Biochemist: The target is a SnoaL-like domain-containing protein from Actinomycetes, and the binder is a nanobody, numbered sequentially along its chain.

Target sequence: MTIKQLTLHAFQEFANGNLEPLRPLLHENFVEHNPNNPSGRDAFIESIAQAPVAAAELTLHRVIADDTHVVVHYLMTTPGTTQSVVDIWRFENHQIVEHWDVVQQL

Starting binder sequence: QVQLQESGGGLVQSGGSLRLSCAASRNISSLGFVGWYRQAPGNQRELVASIVNNGRTAYVDSVKGRFTISRDIAENTVYLQMNSLNPEDTAVYYCKGRRAFAEPGDDYWGKGTQVTVSS

Structure prediction before any mutation:
Amino acid sequence: MTIKQLTLHAFQEFANGNLEPLRPLLHENFVEHNPNNPSGRDAFIESIAQAPVAAAELTLHRVIADDTHVVVHYLMTTPGTTQSVVDIWRFENHQIVEHWDVVQQL
Amino acid sequence: QVQLQESGGGLVQSGGSLRLSCAASRNISSLGFVGWYRQAPGNQRELVASIVNNGRTAYVDSVKGRFTISRDIAENTVYLQMNSLNPEDTAVYYCKGRRAFAEPGDDYWGKGTQVTVSS
Repeated sequence: MTIKQLTLHAFQEFANGNLEPLRPLLHENFVEHNPNNPSGRDAFIESIAQAPVAAAELTLHRVIADDTHVVVHYLMTTPGTTQSVVDIWRFENHQIVEHWDVVQQL
Repeated sequence: QVQLQESGGGLVQSGGSLRLSCAASRNISSLGFVGWYRQAPGNQRELVASIVNNGRTAYVDSVKGRFTISRDIAENTVYLQMNSLNPEDTAVYYCKGRRAFAEPGDDYWGKGTQVTVSS
């Protein structure tokens, strides 16, 4: 599977409430650049499992990828809030090693 | 294709309760997200309660503690229990479903059920 396909599968399963495809996709020493999220695979998984995104309606707008990065643009809707989110995932050896995001409040 | 049909709306006095049902024509679990929206005249449709396939729920602050969303997979139905209703809850209530991480426009909407709360 391409890194684009791996990322889409993980998002689809996450939106169904299943984080297990994401766990092996993250490198153990994964680095998070959003200061509100922890680095490290296990800490990141535990954090997002309890975050609003885990109960949100996720609407895919586009996915853009090159050989090393996957960019996912989607809407995150929770009661009272809609955000346009861009997640940027960098891969090495078919694992995610870094993440950035950009969020626009709508 | 999944069809959604709401029922259980009506007229109720302030402080009363109603239970809305959103029946799906087939496997409700194929929808990764189900939400209840409401729209009062002149307002935009707002998401008030939601449930995802792992059972996690979310509520807008104005209904938190008064409304409870739940799902019955065997009956292909999502419920909204509405307690302590007040006139500000008056609206048409719509059920919406989506497959997990679907693109825009791939929504399933019910036709709505009117809830009217008298003072």

All structures and binding changes here are computational predictions, not experimental observations.

What does the first candidate, Val52Ile, do?

Structural biologist: Val52, in the binder's CDR2, rests against the target's Ala55. The replacement is predicted to be helpful, and this candidate becomes the incumbent, the design to beat. Ile52 keeps that contact, and binder Arg56 now reaches Ala55 too. The extra carbon probably fills space beside this small, nonpolar helix residue.

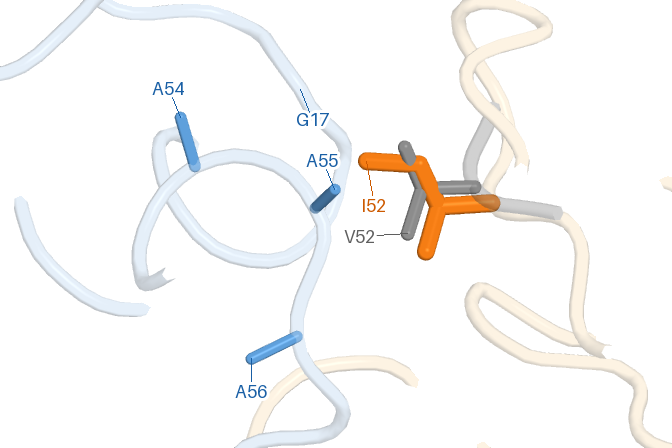
Val52Ile is shown with the old side chain in gray, the new one in orange, and target Gly17, Ala54, Ala55 and Ala56 in blue. In every panel, a dashed line is a polar contact in that particular model; the text follows the consensus of the predictions, so the two can differ.

Biochemist: With Ile52 in place, what about Phe101Arg?

Structural biologist: Phe101 in CDR3 sits among the target's Phe11, Leu58, Leu60, Val72 and Tyr74. The predicted effect is strongly negative, so the incumbent stays. The candidate cannot be placed reliably on the target, which leaves its contacts unknown. Those residues form a hydrophobic pocket between helix and strands, where burying a charge would likely be costly.

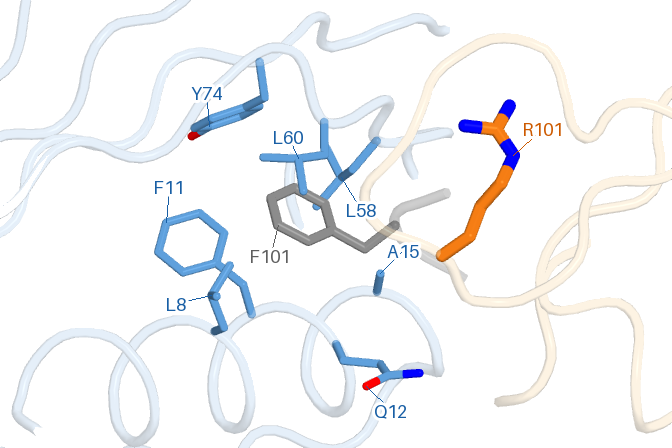
Phe101Arg is laid onto the earlier design's pose, among target residues including Phe11, Leu58, Leu60 and Tyr74.

Biochemist: How does Pro104Leu fare, further along that loop?

Structural biologist: Pro104 lies against Thr59 and His61 on a target strand. Predicted binding is reduced, and proline stays. Leucine keeps Thr59 but loses His61, although binder Glu103 gains a contact with target Leu60. The proline ring may both fit this surface and hold the loop in shape.

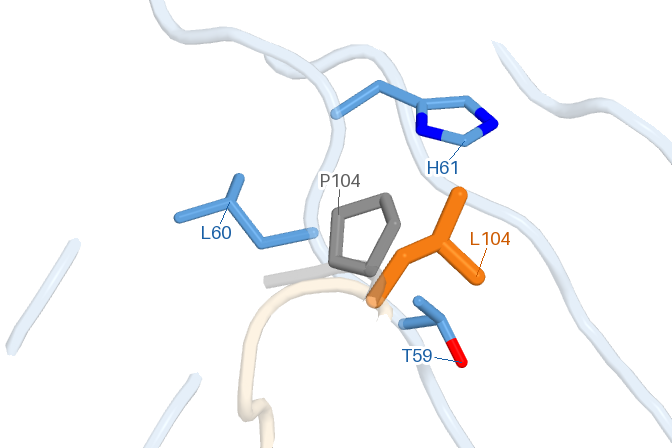
Pro104Leu appears beside target Thr59, Leu60 and His61.

Biochemist: What happens with Phe33Trp in CDR1?

Structural biologist: Phe33 leans on the target's Glu57. Predicted binding is improved, so Trp33 joins Ile52 in the incumbent. Tryptophan touches the same glutamate, with no new partner to explain the gain. My inference is that its broader ring covers the nonpolar stem of that side chain more fully.

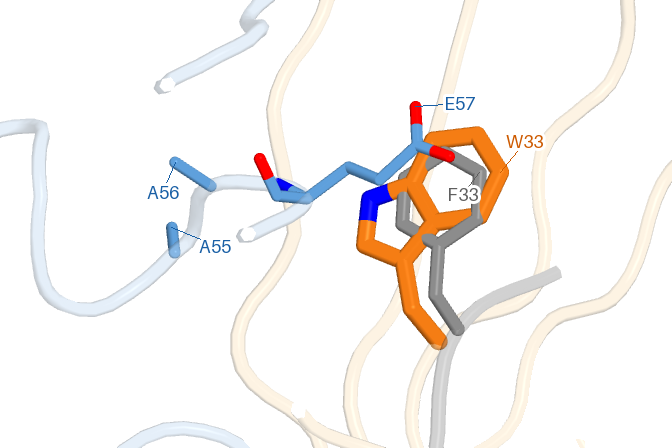
Phe33Trp is shown with target Ala55, Ala56 and Glu57.

Biochemist: And the neighboring replacement, Gly32Ala?

Structural biologist: Gly32 only grazes the target's Ala15 and Asn16. The predicted effect is positive, and Ala32 is carried forward. Alanine settles against Asn16, while in CDR3 Ala100 gains target Gln12 and Phe101 gains target Leu8. The methyl group may fill a small gap and steady the backbone, seating the binder more closely along this helix.

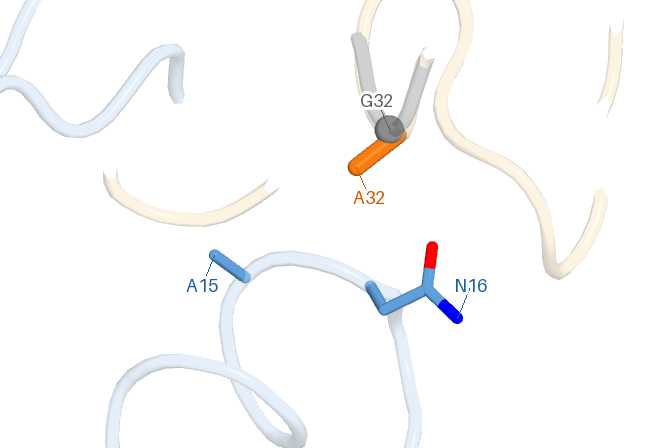
Gly32Ala is drawn next to target Ala15 and Asn16.

Biochemist: What comes of Ser50Asn in CDR2?

Structural biologist: Ser50 makes only marginal contact with the target's Ala55 and Pro79. Predicted binding is essentially unchanged, so the incumbent keeps serine. Asn50 forms a hydrogen bond to the backbone of Ala55, but binder Val60 loses its contact with Pro79. These may cancel, or the new bond may merely repay the cost of taking polar groups away from water.

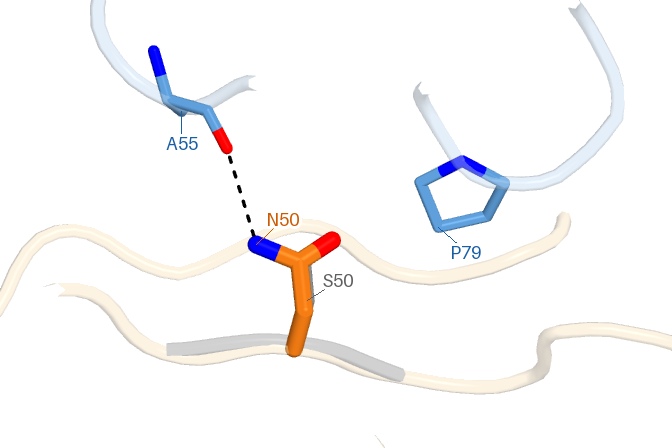
Ser50Asn is shown near target Ala55 and Pro79.

Biochemist: Back in CDR3, what does Glu103Phe do?

Structural biologist: Glu103 just brushes the target's Thr59 and Leu60. The replacement is predicted to be harmful and is dropped. Phenylalanine does lie against Leu60, so the contacts do not explain the loss. Possibly much of the ring remains in water, where glutamate is more comfortable.

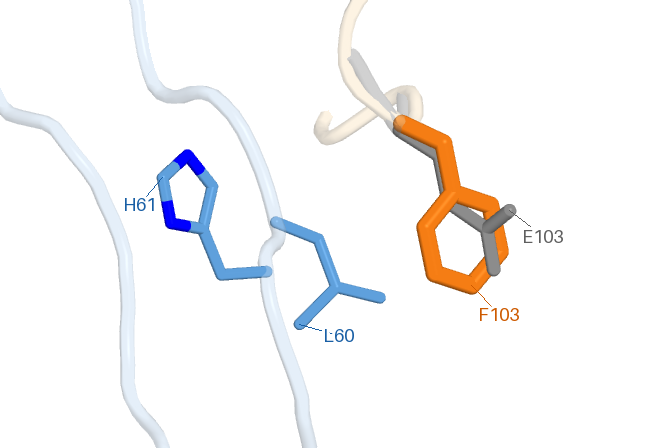
Glu103Phe appears with target Leu60 and His61.

Biochemist: How about Arg56Ile?

Structural biologist: Arg56 in CDR2 donates a hydrogen bond to the backbone of target Ala49 and touches Ala54 and Ala55. The replacement is predicted to be harmless, but it brings no clear gain and arginine stays. Isoleucine retains only Ala55. That suggests the arginine's hydrogen bond adds little overall, as is common for flexible side chains at a protein surface.

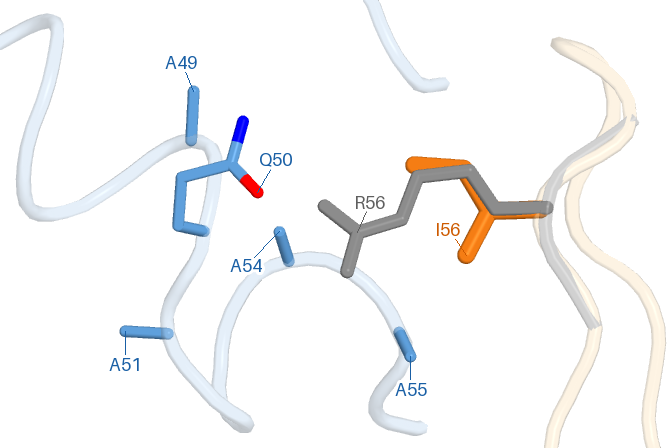
Arg56Ile is shown with target residues including Ala49, Ala54 and Ala55.

Biochemist: What is the prediction for Tyr59Leu?

Structural biologist: The binder's Tyr59, also in CDR2, hardly reaches Pro79 in a target loop. Predicted binding is about unchanged, and the incumbent stands. Leucine makes similarly faint contact, so this position probably lies too far toward the rim for either side chain to matter much.

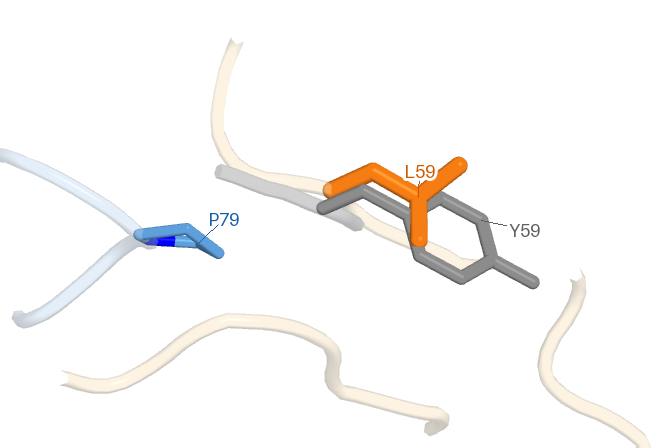
Tyr59Leu is drawn beside target Pro79.

Biochemist: What does Trp33Met do to the incumbent?

Structural biologist: Trp33 lies against the target's Glu57. Predicted binding is sharply reduced, and tryptophan stays. Methionine still touches Glu57, and binder Ala100 even gains target Asn16, so the identity of the partners does not account for the drop. A slim, flexible chain probably cannot supply the broad, rigid face of a ring.

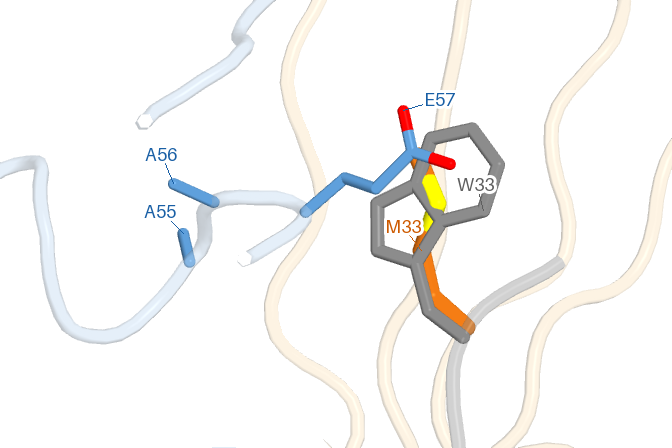
Trp33Met appears alongside target Ala55, Ala56 and Glu57.

Biochemist: And Phe101Tyr, which adds a hydroxyl group?

Structural biologist: In the incumbent, Phe101 is surrounded by the target's Leu8, Phe11, Gln12, Leu58, Leu60, Val72 and Tyr74. The replacement is predicted to be very harmful and is not kept. Tyrosine holds on to Phe11, Gln12 and Leu60 but loses the rest. The pocket likely has neither room nor a hydrogen-bond partner for the hydroxyl, which would keep the ring from seating fully.

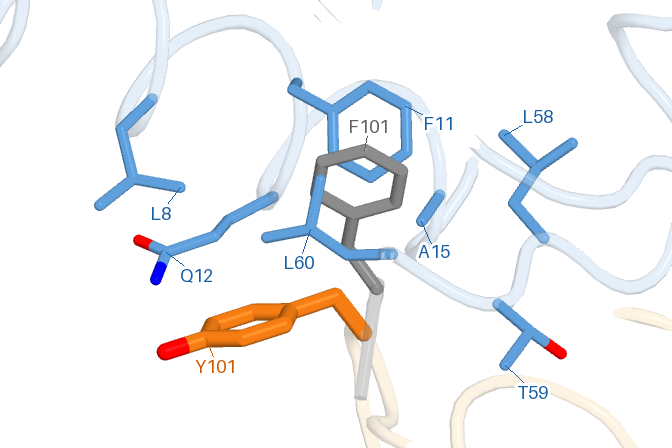
Phe101Tyr is shown among target residues including Leu8, Phe11, Gln12, Leu58 and Leu60.

Biochemist: What about Ala102Pro, next door?

Structural biologist: The backbone of binder Ala102 forms a hydrogen bond with the backbone of target Leu60. The predicted effect is strongly negative, so alanine remains. Proline loses that bond and only skims target Gln12, while binder Phe101 loses Leu8, Leu58 and Val72. Proline has no amide hydrogen to donate and restricts backbone angles, so it plausibly breaks the pairing with the strand and pulls its neighbor partly out of the pocket.

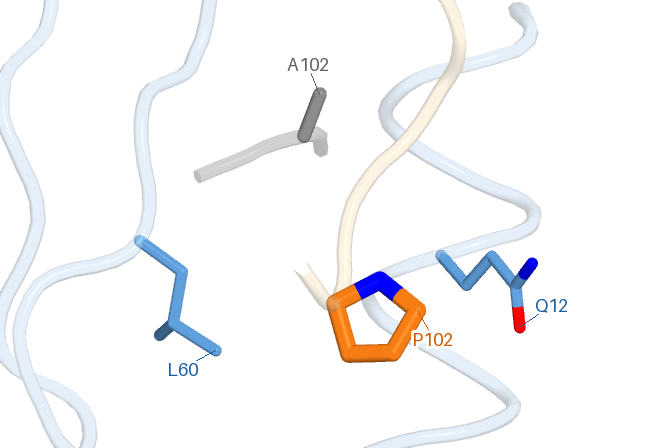
Ala102Pro is shown with the old binder laid onto the new pose, near target Gln12 and Leu60.

Biochemist: How does Trp33Phe fare, restoring the starting residue now that Ala32 is present?

Structural biologist: Trp33 again has target Glu57 as its partner. Predicted binding is reduced, and the incumbent holds. Phenylalanine touches target Ala56 as well as Glu57, but a further neighbor need not mean a better fit. This agrees with the earlier comparison and suggests that the larger ring is preferred with either glycine or alanine beside it.

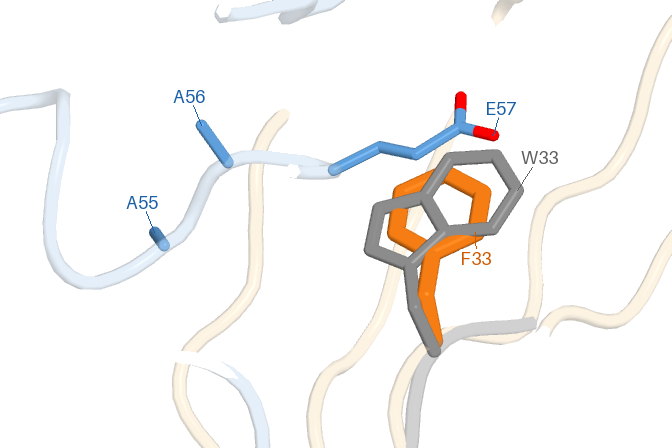
Trp33Phe is drawn with target Ala55, Ala56 and Glu57.

Biochemist: And Trp33Leu?

Structural biologist: This swaps the ring resting on target Glu57 for a branched aliphatic chain. The replacement is predicted to be very harmful, so Trp33 stays. Leucine still contacts Glu57, as methionine does. Hydrophobicity alone therefore seems insufficient: the predictions put tryptophan first, phenylalanine behind it and both nonaromatic residues far back, consistent with a need for a wide, flat surface.

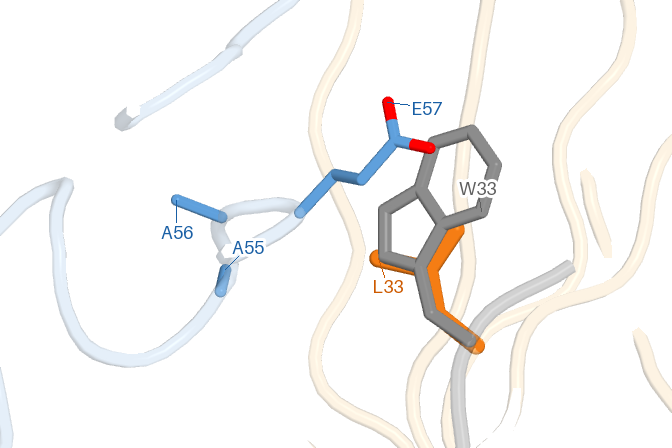
Trp33Leu is shown beside target Ala55, Ala56 and Glu57.

Biochemist: What happens with Asn54Tyr in CDR2?

Structural biologist: Asn54 touches the target's Gly17 and forms a hydrogen bond to its backbone. The predicted effect is negative, and the candidate is set aside. Tyrosine loses the bond but contacts target Asn16, Gly17 and Asn18, while binder Ile52 gains Gly17 and Ala100 gains Asn16. The added contacts do not explain the result. Perhaps the bulky ring covers polar groups without satisfying them.

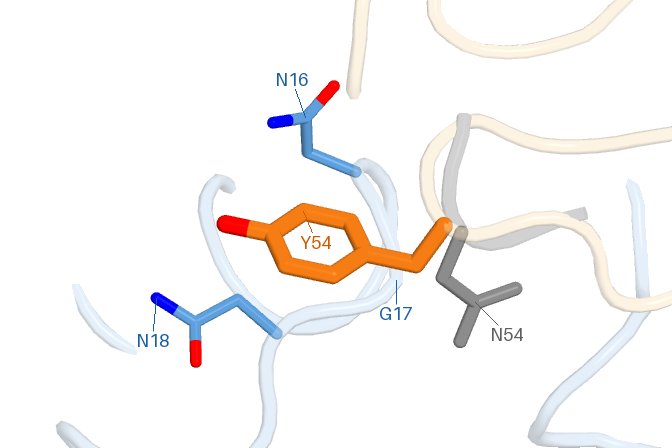
Asn54Tyr appears with target Asn16, Gly17 and Asn18.

Biochemist: What about Asn54Gly at the same position?

Structural biologist: This removes the side chain that bonds to target Gly17. Predicted binding is roughly unchanged, and the incumbent keeps asparagine. Glycine has only glancing contact with target Asn16, and binder Ala100 trades Gln12 for Asn16. The hydrogen bond thus looks dispensable, so the penalty for tyrosine more likely comes from its bulk than from losing that bond.

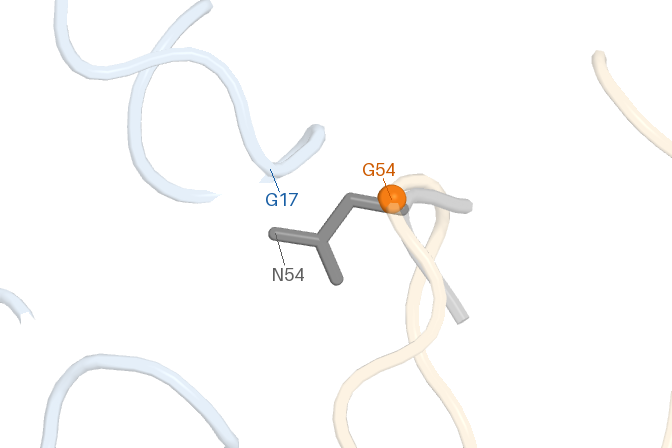
Asn54Gly is drawn next to target Gly17.

Biochemist: What does Phe101Asp do?

Structural biologist: Phe101 occupies the pocket running from the target's helical Leu8, Phe11 and Gln12 to its strand residues Leu58, Leu60, Val72 and Tyr74. Predicted binding is greatly reduced, and phenylalanine stays. No dependable bound arrangement emerges for this candidate. Aspartate is probably too short to fill the pocket and too costly to strip of water. As with arginine and tyrosine, polarity seems unwelcome here.

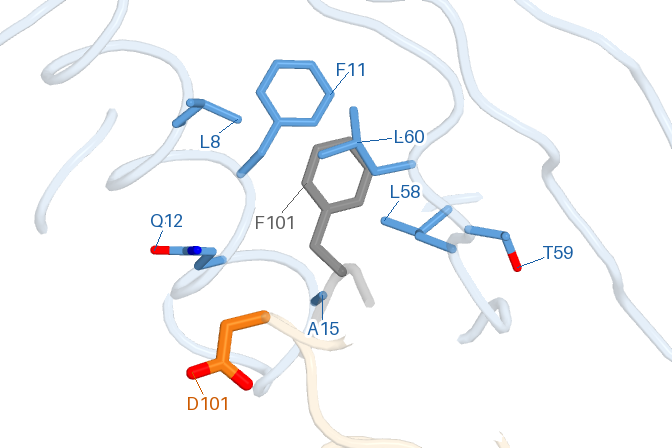
Phe101Asp is laid onto the earlier design's pose, among target residues including Leu8, Phe11, Leu58 and Leu60.

Biochemist: Which design comes out best overall?

Structural biologist: It is the incumbent carrying Gly32Ala + Phe33Trp + Val52Ile. Its predicted binding is greatly improved over the start, and its interface is modelled with confidence. Each replacement is predicted to be helpful at its own step, and each enlarges a residue without greatly changing its chemistry.

Final binder sequence: QVQLQESGGGLVQSGGSLRLSCAASRNISSLAWVGWYRQAPGNQRELVASIINNGRTAYVDSVKGRFTISRDIAENTVYLQMNSLNPEDTAVYYCKGRRAFAEPGDDYWGKGTQVTVSS

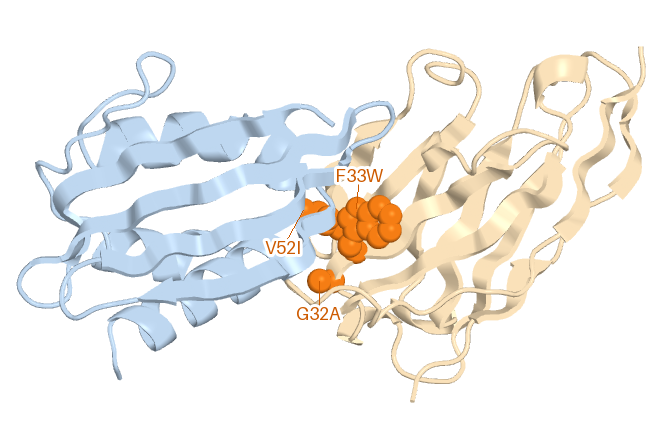
The whole final complex is shown with the target in pale blue, the binder in pale orange, and the side chains from Gly32Ala + Phe33Trp + Val52Ile as orange spheres.

Biochemist: So what does this target want from a binder?

Structural biologist: The predictions favor a CDR3 that puts a nonpolar ring, Phe101, into the hydrophobic pocket. Beside it, they favor a residue such as Ala102 whose backbone can pair with target Leu60, and Pro104 against target Thr59 and His61. In the other loops they favor a broad aromatic, Trp33, on target Glu57, a small Ala32 against Asn16, and a branched, nonpolar Ile52 against Ala55.

In the final model, target Glu57 also forms salt bridges with binder Lys96 and Arg98 and a hydrogen bond with Tyr37. Binder Asn53 bonds to target Asn16, and binder Leu47, Ala58 and Val60 meet target Pro79. No candidate varies these binder residues, so their importance is untested. Binder positions 50, 56 and 59 tolerate the replacements tried, and 54 tolerates glycine.

The predictions argue against charge or a hydroxyl at binder position 101, proline at 102, leucine at 104, smaller and especially nonaromatic side chains at 33, and bulky rings at 54 or 103. They favor a closer fit at existing contacts over simply touching more of the target.